The target is a DUF6817 domain-containing protein from Kyanoviridae.

Target sequence: MKSTNECIDYIYSMSSNIPHSNITLASHLFGTYSILKRMDAPEYVCLAGLFHSIYSTDEFNCELPVERETVKYYIGEMAEELVFLFCHFRSKDYTILKSENKDLMFINLANMIEHYSELKSDDLKEMIELYQCKLQSDV

Starting minibinder sequence: EEEREAARALRDFLIDLLYFFRTQRDKDPGDPKKGKLFRTLTNLLFKMLKDLSKDKGSYKKYFSIFAKFFAAFKRLRA

Co-folded model of the target and the binder:
């Protein structure tokens, strides 16, 4: 595995020129990482957040020339598996909300919070609240 | 355990309804009558989902509210 700083440098080198809403993809990915750190998520979850859209998804095609083995080399197999799953869900927000995978829920919660900071949306605010409610429910 | 599974099954169904109603809303984004209907339905869904997160037994009180969702669903298909 690479250091956290090496992972951040890699993400910026790969994605700082890719538009994402009103900012760059790199800024979005780092913003998601930063939110997960403030939530005290485990480092492998934070690193999965940093990389969460490095593979193209149905919703966002970034066309980055990245192989899974390269991502595993940077963040490890556990974090890379989360990134792979995150990138391949259909109806991602609703599918993850139903899942039992708390790591994916934290990653998408941070993702949505970062998106909300870019552009306010009532739909997005409502989904954020549902994720927060479910993560607080341990029964 | 059965109450926990029943509450989760209801929660998952309500999440699927939320996705469905938002998808239907987006097909006719300028229709004010549909806009009001979807806002009302979505508000009810959010209340039910939040209540289920706080209290698993709350699913019992939603039978009459569930009938309202079913009736609204039939109107959307008409």
């Amino acid at each position: 595995m690479k250091s956290t700083n090496e992972c951040i440098d890699y993400i910026y080198s790969m994605s700082s020129n890719i538009p994402h809403s009103n900012i760059t993809l790199a800024s979005h990915l780092f913003g998601t990482y930063s939110i997960l750190k403030r939530m005290d998520a485990p480092e492998y979850v934070c690193l999965a957040g940093l990389f969460h859209s490095i593979y193209s998804t149905d919703e966002f095609n970034c066309e980055l020339p990245v192989e899974r083995e390269t991502v595993k080399y940077y963040i490890g197999e556990m974090a890379e598996e989360l990134v792979f799953l995150f990138c391949h869900f259909r109806s991602k927000d609703y599918t993850i909300l139903k899942s039992e995978n708390k790591d994916l829920m934290f990653i998408n919660l941070a993702n949505m919070i970062e998106h909300y900071s870019e552009l306010k949306s009532d739909d997005l605010k409502e989904m954020i609240e549902l994720y927060q409610c479910k993560l607080q429910s341990d029964v | 355990e059965e109450e926990r599974e029943a509450a989760r099954a209801l929660r998952d169904f309500l999440i699927d309804l939320l996705y469905f109603f938002r998808t239907q809303r987006d097909k006719d984004p300028g229709d004010p009558k549909k806009g009001k209907l979807f806002r009302t339905l979505t508000n009810l869904l959010f209340k039910m989902l939040k209540d289920l997160s706080k209290d698993k037994g709350s699913y019992k009180k939603y039978f009459s509210i569930f009938a309202k969702f079913f009736a609204a669903f039939k109107r959307l298909r008409a």

All structures and binding effects here are computed predictions, and experiments might show something different.

Problem: The starting binder is the first template, the design to beat. What's the verdict on editing it with p.Ile15Lys and p.Leu49Ile?

Solution: Unfavourable, with far weaker predicted binding and no reliable pose. Binder Ile15, in helix 1, rests against target Tyr94, Leu97 and Lys98, while Leu49, in helix 2, meets target Leu130. Burying a charge at position 15 is probably costly, though either edit could contribute. The template stays.

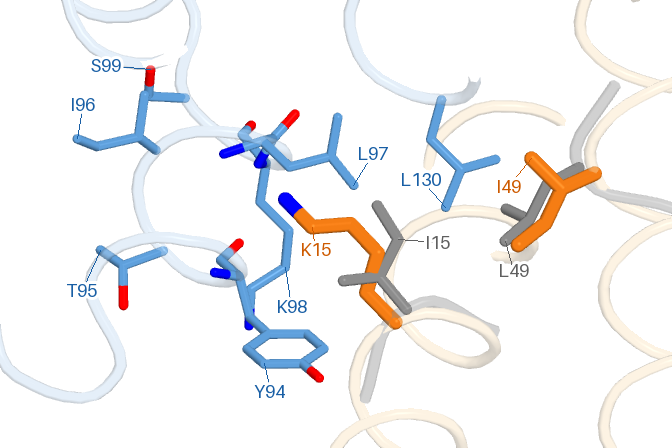
Edits p.Ile15Lys and p.Leu49Ile overlaid on the template pose near target Tyr94, Leu97, Lys98 and Leu130, with old side chains gray, new ones orange and target residues blue. These views use one predicted model apiece and draw its polar contacts as dashes; the text goes by what most predictions agree on, which may be fewer bonds.

Problem: Do p.Arg4His and p.Ile15Gln make this binder stickier to the target?

Solution: No, far less sticky in the model, which cannot place the mutant convincingly. Binder Arg4 has no steady target contact here, so suspicion falls on putting polar glutamine into Ile15's largely hydrophobic site. Neither edit is kept.

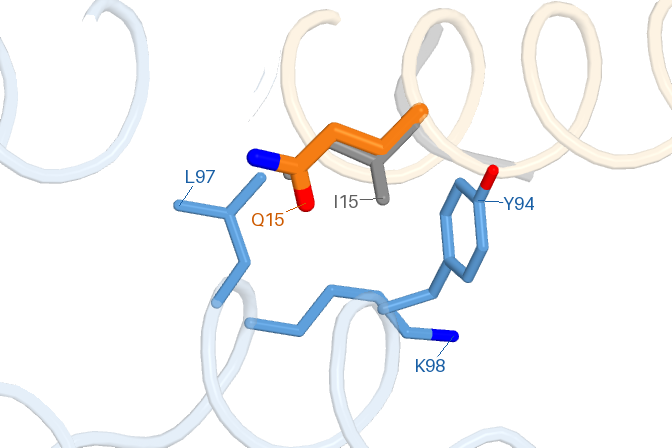
Edit p.Ile15Gln on the template pose, beside target Tyr94, Leu97 and Lys98.

Problem: Would p.Arg22Phe, p.Phe46Leu and p.Lys56Glu be a gain or a loss for binding?

Solution: A large predicted loss, with no dependable pose. Binder Arg22 hydrogen-bonds to target Tyr94 and forms salt bridges with Asp123 and Glu126. Phenylalanine can do neither, a plausible cause, although the mutant also alters binder Phe46, which lies against target Glu126 and Leu130. The template stays.

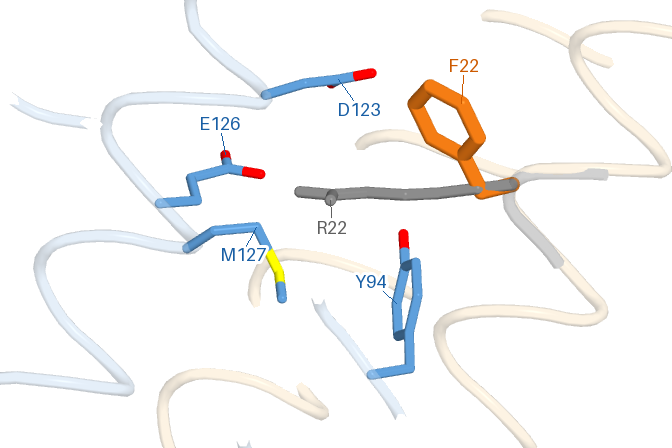
Edit p.Arg22Phe on the template pose, near target Tyr94, Asp123, Glu126 and Met127.

Problem: Could p.Tyr19Glu and p.Phe46Ile weaken the interaction?

Solution: Unlikely; they are predicted to strengthen it. Binder Glu19 keeps the hydrogen bond to target Ser91 and the contact with Tyr94, and binder Ile46 still meets target Glu126 and Leu130. Binder Arg11 gains a hydrogen bond to target Val139's backbone. Neither aromatic ring seems necessary, but the credit cannot be divided. This mutant becomes the template.

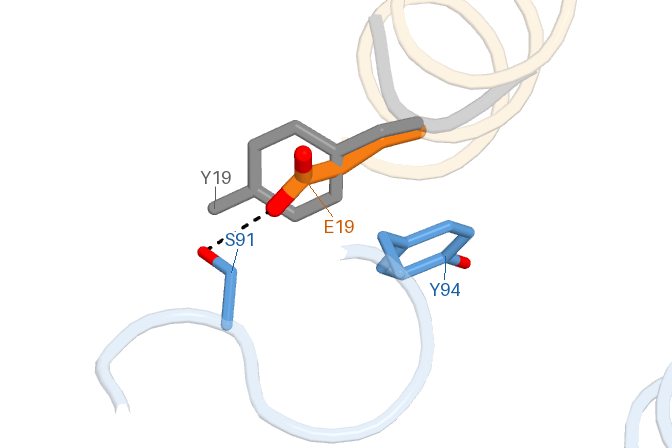
Edit p.Tyr19Glu beside target Ser91 and Tyr94.

Problem: Is complex formation favoured or disfavoured by p.Ala7Lys, p.Ile15Val and p.Asp16Arg?

Solution: Strongly disfavoured in the prediction. Binder Asp16's salt bridge with target Lys98 gives way to two neighbouring positive charges, and the shorter Val15 no longer reaches target Tyr94. These changes probably outweigh binder Lys7's closer contact with target Val139. The edits are dropped.

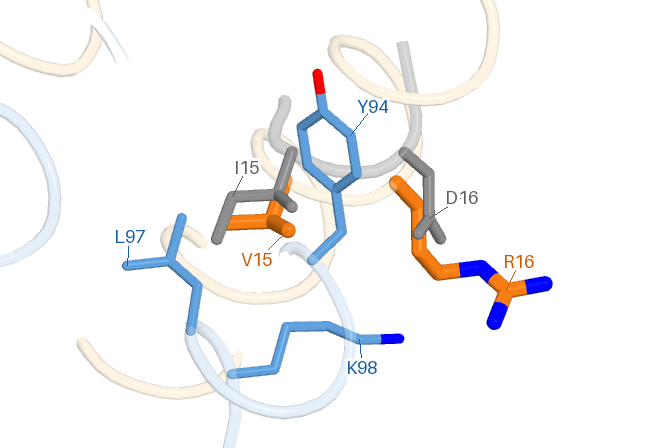
Edits p.Ile15Val and p.Asp16Arg near target Tyr94, Leu97 and Lys98.

Problem: Which direction does binding move with p.Arg11Phe and p.Ser53Ile?

Solution: Nowhere; predicted binding stays about flat. Binder position 11 gives up backbone hydrogen bonds and a salt bridge to target Glu100, but gains packing against Leu97 and no longer holds a positive charge near Lys134. Binder Ile53 adds contacts with target Lys134 and Ser137. Gains and losses may cancel, and the template stays.

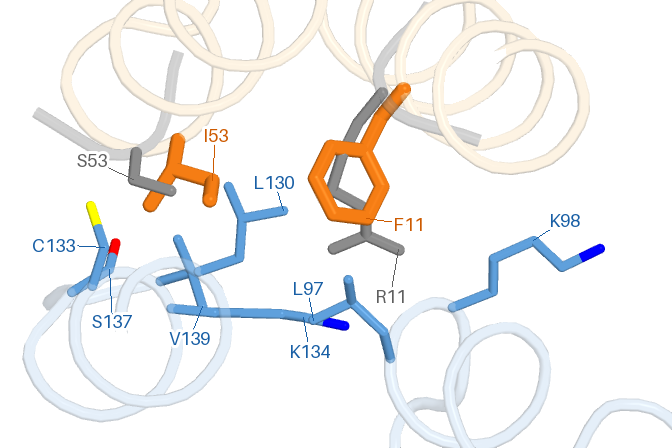
Edits p.Arg11Phe and p.Ser53Ile near target Leu97, Cys133, Lys134 and Ser137.

Problem: What's the verdict on p.Arg39Asn, p.Leu49Pro and p.Leu52Lys?

Solution: Very unfavourable for predicted binding, with no trustworthy pose. Proline probably distorts helix 2 where binder Leu49 meets target Leu130, and asparagine cannot keep binder Arg39's salt bridge to target Glu126. Nothing carries forward.

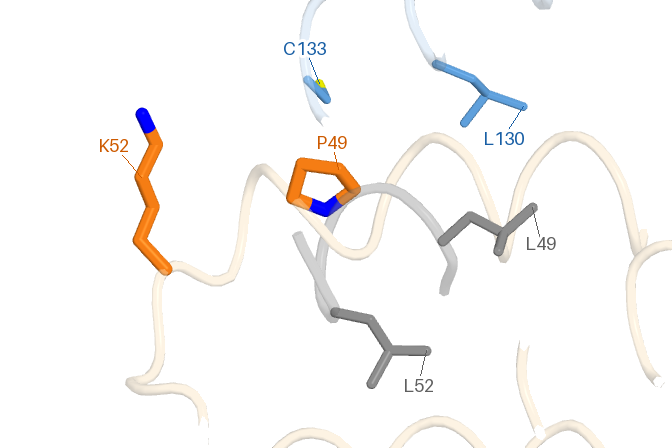
Edits p.Leu49Pro and p.Leu52Lys on the template pose, near target Leu130 and Cys133.

Problem: Do p.Leu18Phe, p.Arg39Lys and p.Leu49Asp make the binder stickier?

Solution: No, it is predicted to be far less sticky, and its placement is uncertain. Aspartate would press a charge against hydrophobic target Leu130, and a ring at binder position 18 might crowd target Tyr94. The template stays.

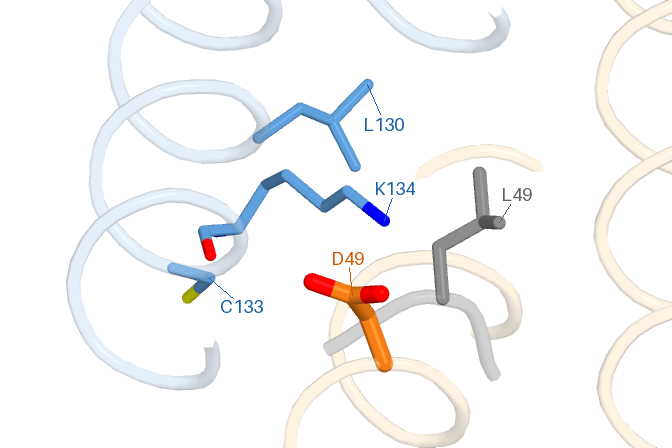
Edit p.Leu49Asp with target Leu130, Cys133 and Lys134.

Problem: Would p.Asp16Tyr and p.Arg25Met be a gain or a loss?

Solution: A large loss in modelled binding, leaving no credible pose. Binder Asp16 pairs with target Lys98, and binder Arg25 with target Asp123. Uncharged replacements can form neither salt bridge, suggesting that at least one matters. Both edits are discarded.

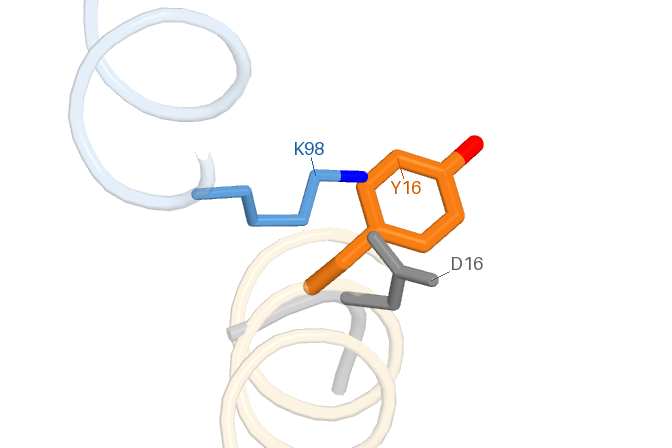
Edit p.Asp16Tyr on the template pose, beside target Lys98.

Problem: Could p.Ile15Leu and p.Ser53Ile weaken the interaction?

Solution: Unlikely; it is expected to stay similar. Binder Leu15 still reaches target Tyr94, Leu97 and Lys98, as suits a hydrophobic side chain of isoleucine's size. Binder Ile53 adds contact with target Lys134, while binder Arg11 and Lys56 lose their hold on target Val139. The template stays.

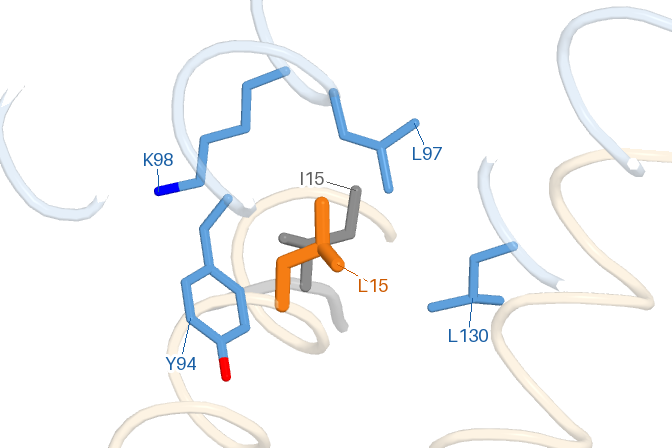
Edit p.Ile15Leu among target Tyr94, Leu97, Lys98 and Leu130.

Problem: Is complex formation favoured or disfavoured by p.Ala7Tyr, p.Glu19Trp and p.Lys50Tyr?

Solution: Heavily disfavoured, according to the model. Binder Trp19 touches target Ser91 without hydrogen-bonding to it, and binder Tyr50 forfeits the salt bridge to target Glu129. Binder Arg11 also loses its bridge to target Glu100. Aromatic bulk appears a poor substitute for these polar links, and the edits are dropped.

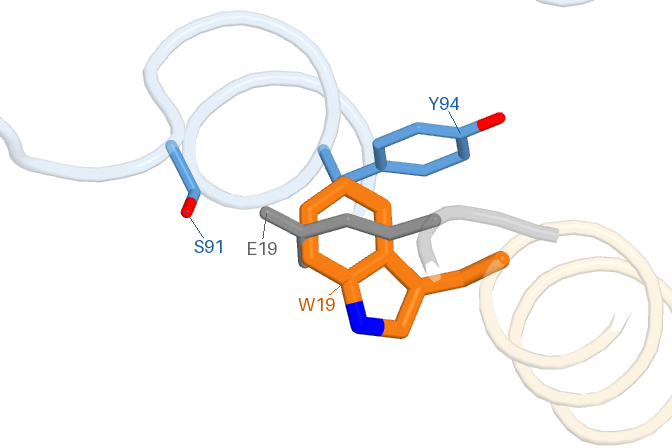
Edit p.Glu19Trp beside target Ser91 and Tyr94.

Problem: Which direction does binding move with p.Glu1Met, p.Glu19Gln and p.Leu44Glu?

Solution: Nowhere; computed binding is roughly level. Binder positions 1 and 44 make no steady target contact, and Gln19 preserves both the hydrogen bond to target Ser91 and the packing against Tyr94. Position 19 therefore seems not to need a charge. The template stays.

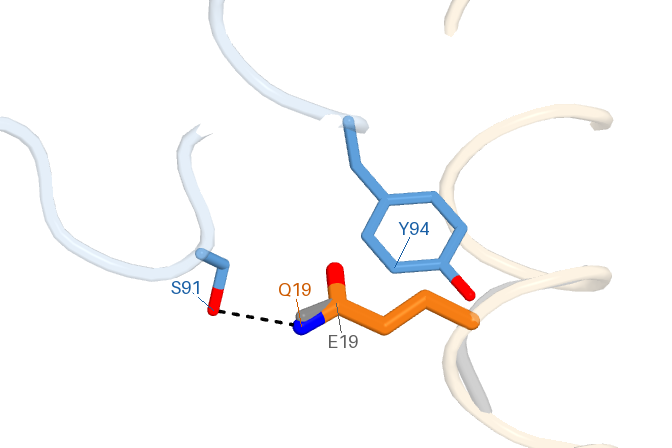
Edit p.Glu19Gln beside target Ser91 and Tyr94.

Problem: What's the verdict on p.Arg8Lys, p.Arg11Phe and p.Ser53Ile?

Solution: Favourable: predicted binding improves. Binder Lys8 leaves target Glu100 to hydrogen-bond with Lys98's backbone and touch Val139, while binder Arg4 takes over the Glu100 salt bridge. Binder Phe11 lies against target Leu97 and Lys134, and binder Ile53 and Lys56 both engage target Ser137. The other two edits were neutral as a pair, so p.Arg8Lys appears to tip the balance in their company. This mutant becomes the template.

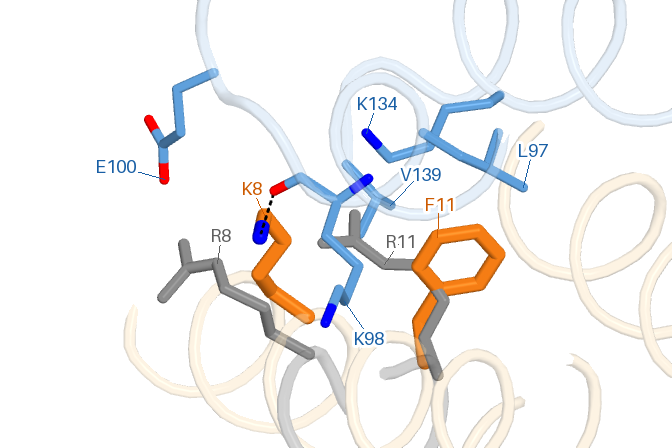
Edits p.Arg11Phe and p.Arg8Lys near target Leu97, Lys98, Glu100, Lys134 and Val139.

Problem: Do p.Lys68Arg, p.Phe73Met and p.Arg77Ala make the binder stickier?

Solution: No, less sticky in the prediction. None of these helix 3 positions steadily touches the target, so their contacts don't explain the result. Binder Lys56 does release target Ser137 and Val139, perhaps through altered packing within the binder. The template stays.

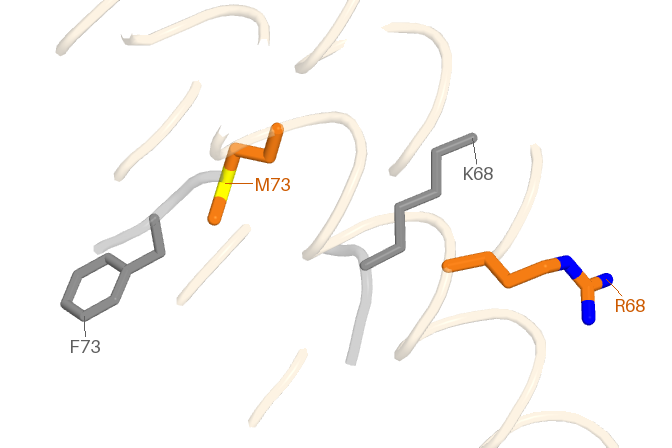
Edits p.Lys68Arg and p.Phe73Met, with the template overlaid on the mutant's pose and no target residue close enough to draw.

Problem: Would p.Lys8His, p.Leu18Ala and p.Phe38Leu be a gain or a loss?

Solution: A large predicted loss. Binder His8 lacks the hydrogen bond to target Lys98's backbone, Ala18 only grazes target Tyr94, and binder Leu38 makes no lasting contact. Binder Arg4 and Phe11 also lose target Glu100 and Leu97 respectively, suggesting that helix 1 loosens despite new contacts elsewhere. No edit is kept.

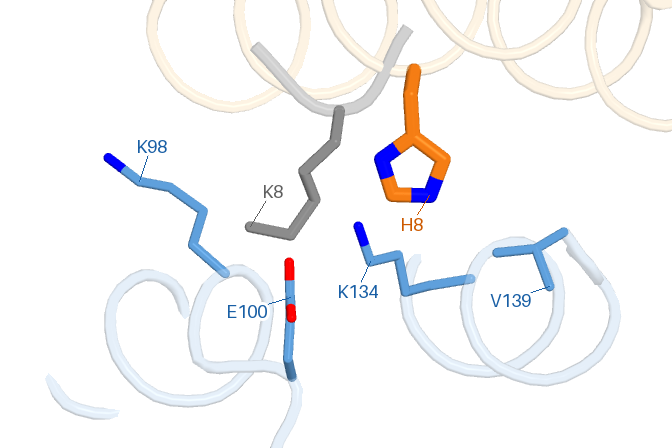
Edit p.Lys8His near target Lys98, Glu100, Lys134 and Val139.

Problem: Could p.Ala7Thr, p.Glu19Met and p.Arg22Leu weaken the interaction?

Solution: Yes, they are predicted to weaken it greatly. The hydrogen bonds from binder positions 19 and 22 to target Ser91 and Tyr94 disappear, and the pose shifts. Those polar side chains probably help align helix 1 in a way hydrophobic ones cannot. The template stays.

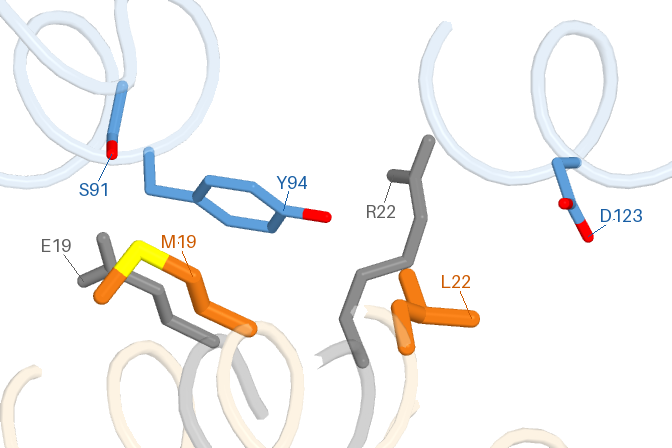
Edits p.Glu19Met and p.Arg22Leu near target Ser91, Tyr94 and Asp123.

Problem: Is complex formation favoured or disfavoured by p.Ile15Leu and p.Thr42Lys?

Solution: Disfavoured in the model. Binder Leu15 keeps isoleucine's partners, and binder Lys42 and Arg22 both gain salt bridges to target Glu126. However, binder Arg4, Lys8 and Ile46 lose target Glu100, Val139 and Glu129 respectively. Leucine was tolerated in an earlier mutant, which points tentatively to p.Thr42Lys, although the template differed. Both edits are dropped.

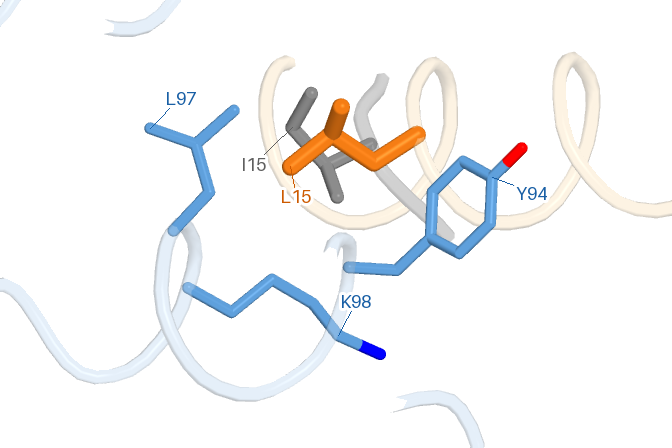
Edit p.Ile15Leu beside target Tyr94, Leu97 and Lys98.

Problem: Which direction does binding move with p.Phe11Ser, p.Phe38Leu and p.Leu49Pro?

Solution: Sharply downward, as computed. Binder Ser11 no longer reaches target Leu97 or Lys134, and binder Pro49 loses target Cys133 and Lys134. Neighbouring binder Lys50 loses its salt bridge to target Glu129, consistent with proline disturbing helix 2. The template stays.

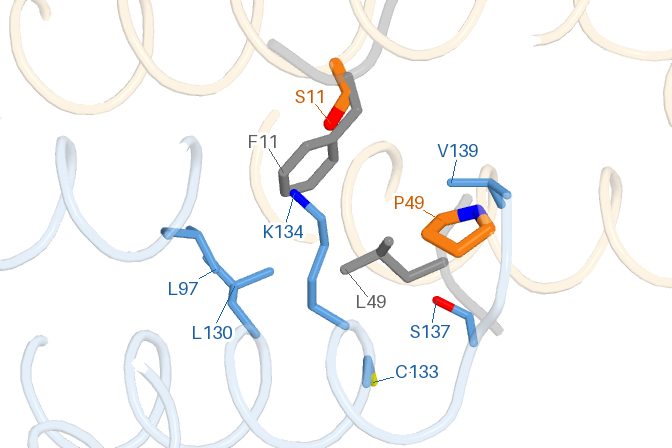
Edits p.Leu49Pro and p.Phe11Ser near target Leu97, Leu130, Cys133 and Lys134.

Problem: What's the verdict on p.Phe11Tyr and p.Leu49Phe?

Solution: Unfavourable, with weaker predicted binding. Binder Tyr11 adds a hydrogen bond to target Leu97's backbone, and binder Phe49 now meets target Leu97 and Leu130. Binder Arg22 gains target Asp123, but binder Arg4, Lys8 and Thr42 lose contacts. The extra bulk may reseat the binder at a net cost, and the template stays.

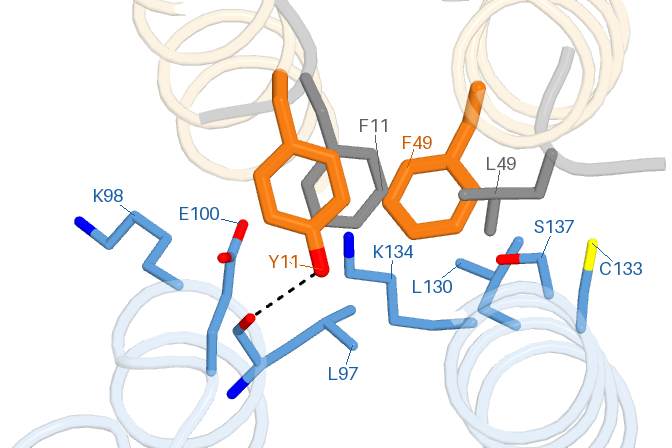
Edits p.Phe11Tyr and p.Leu49Phe near target Leu97, Glu100, Leu130 and Lys134.

The best design carries p.Arg8Lys, p.Arg11Phe, p.Tyr19Glu, p.Phe46Ile and p.Ser53Ile, and is predicted to bind far better than the starting binder, with a confidently modelled interface.

Final sequence: EEEREAAKALFDFLIDLLEFFRTQRDKDPGDPKKGKLFRTLTNLLIKMLKDLIKDKGSYKKYFSIFAKFFAAFKRLRA

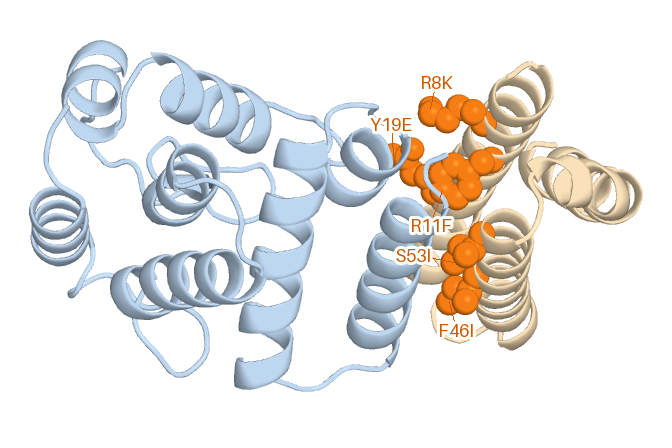
The whole final complex, with the target pale blue, the binder pale orange and side chains that differ from the start as orange spheres.

Against this target, the predictions favour a hydrophobic centre. Binder Phe11, Ile15 and Leu18 cover the patch around target Tyr94 and Leu97, while binder Ile46, Leu49 and Ile53 follow the target helix from Glu129 to Ser137.

Around that centre they favour matched polar groups: glutamate or glutamine at binder position 19 for target Ser91, arginine at 22 for target Tyr94, and lysine at 8 for target Lys98's backbone. Binder Arg4, Asp16, Arg25 and Lys50 supply opposite charges to target Glu100, Lys98, Asp123 and Glu129 respectively.

The cautions are inferences, because every mutant combines edits. The predictions disfavour polar or smaller residues at binder position 15, proline or aspartate at 49, loss of the acid at 16, and hydrophobic replacements at 22. An added salt bridge or hydrogen bond is no guarantee of better predicted binding when other contacts are lost with it.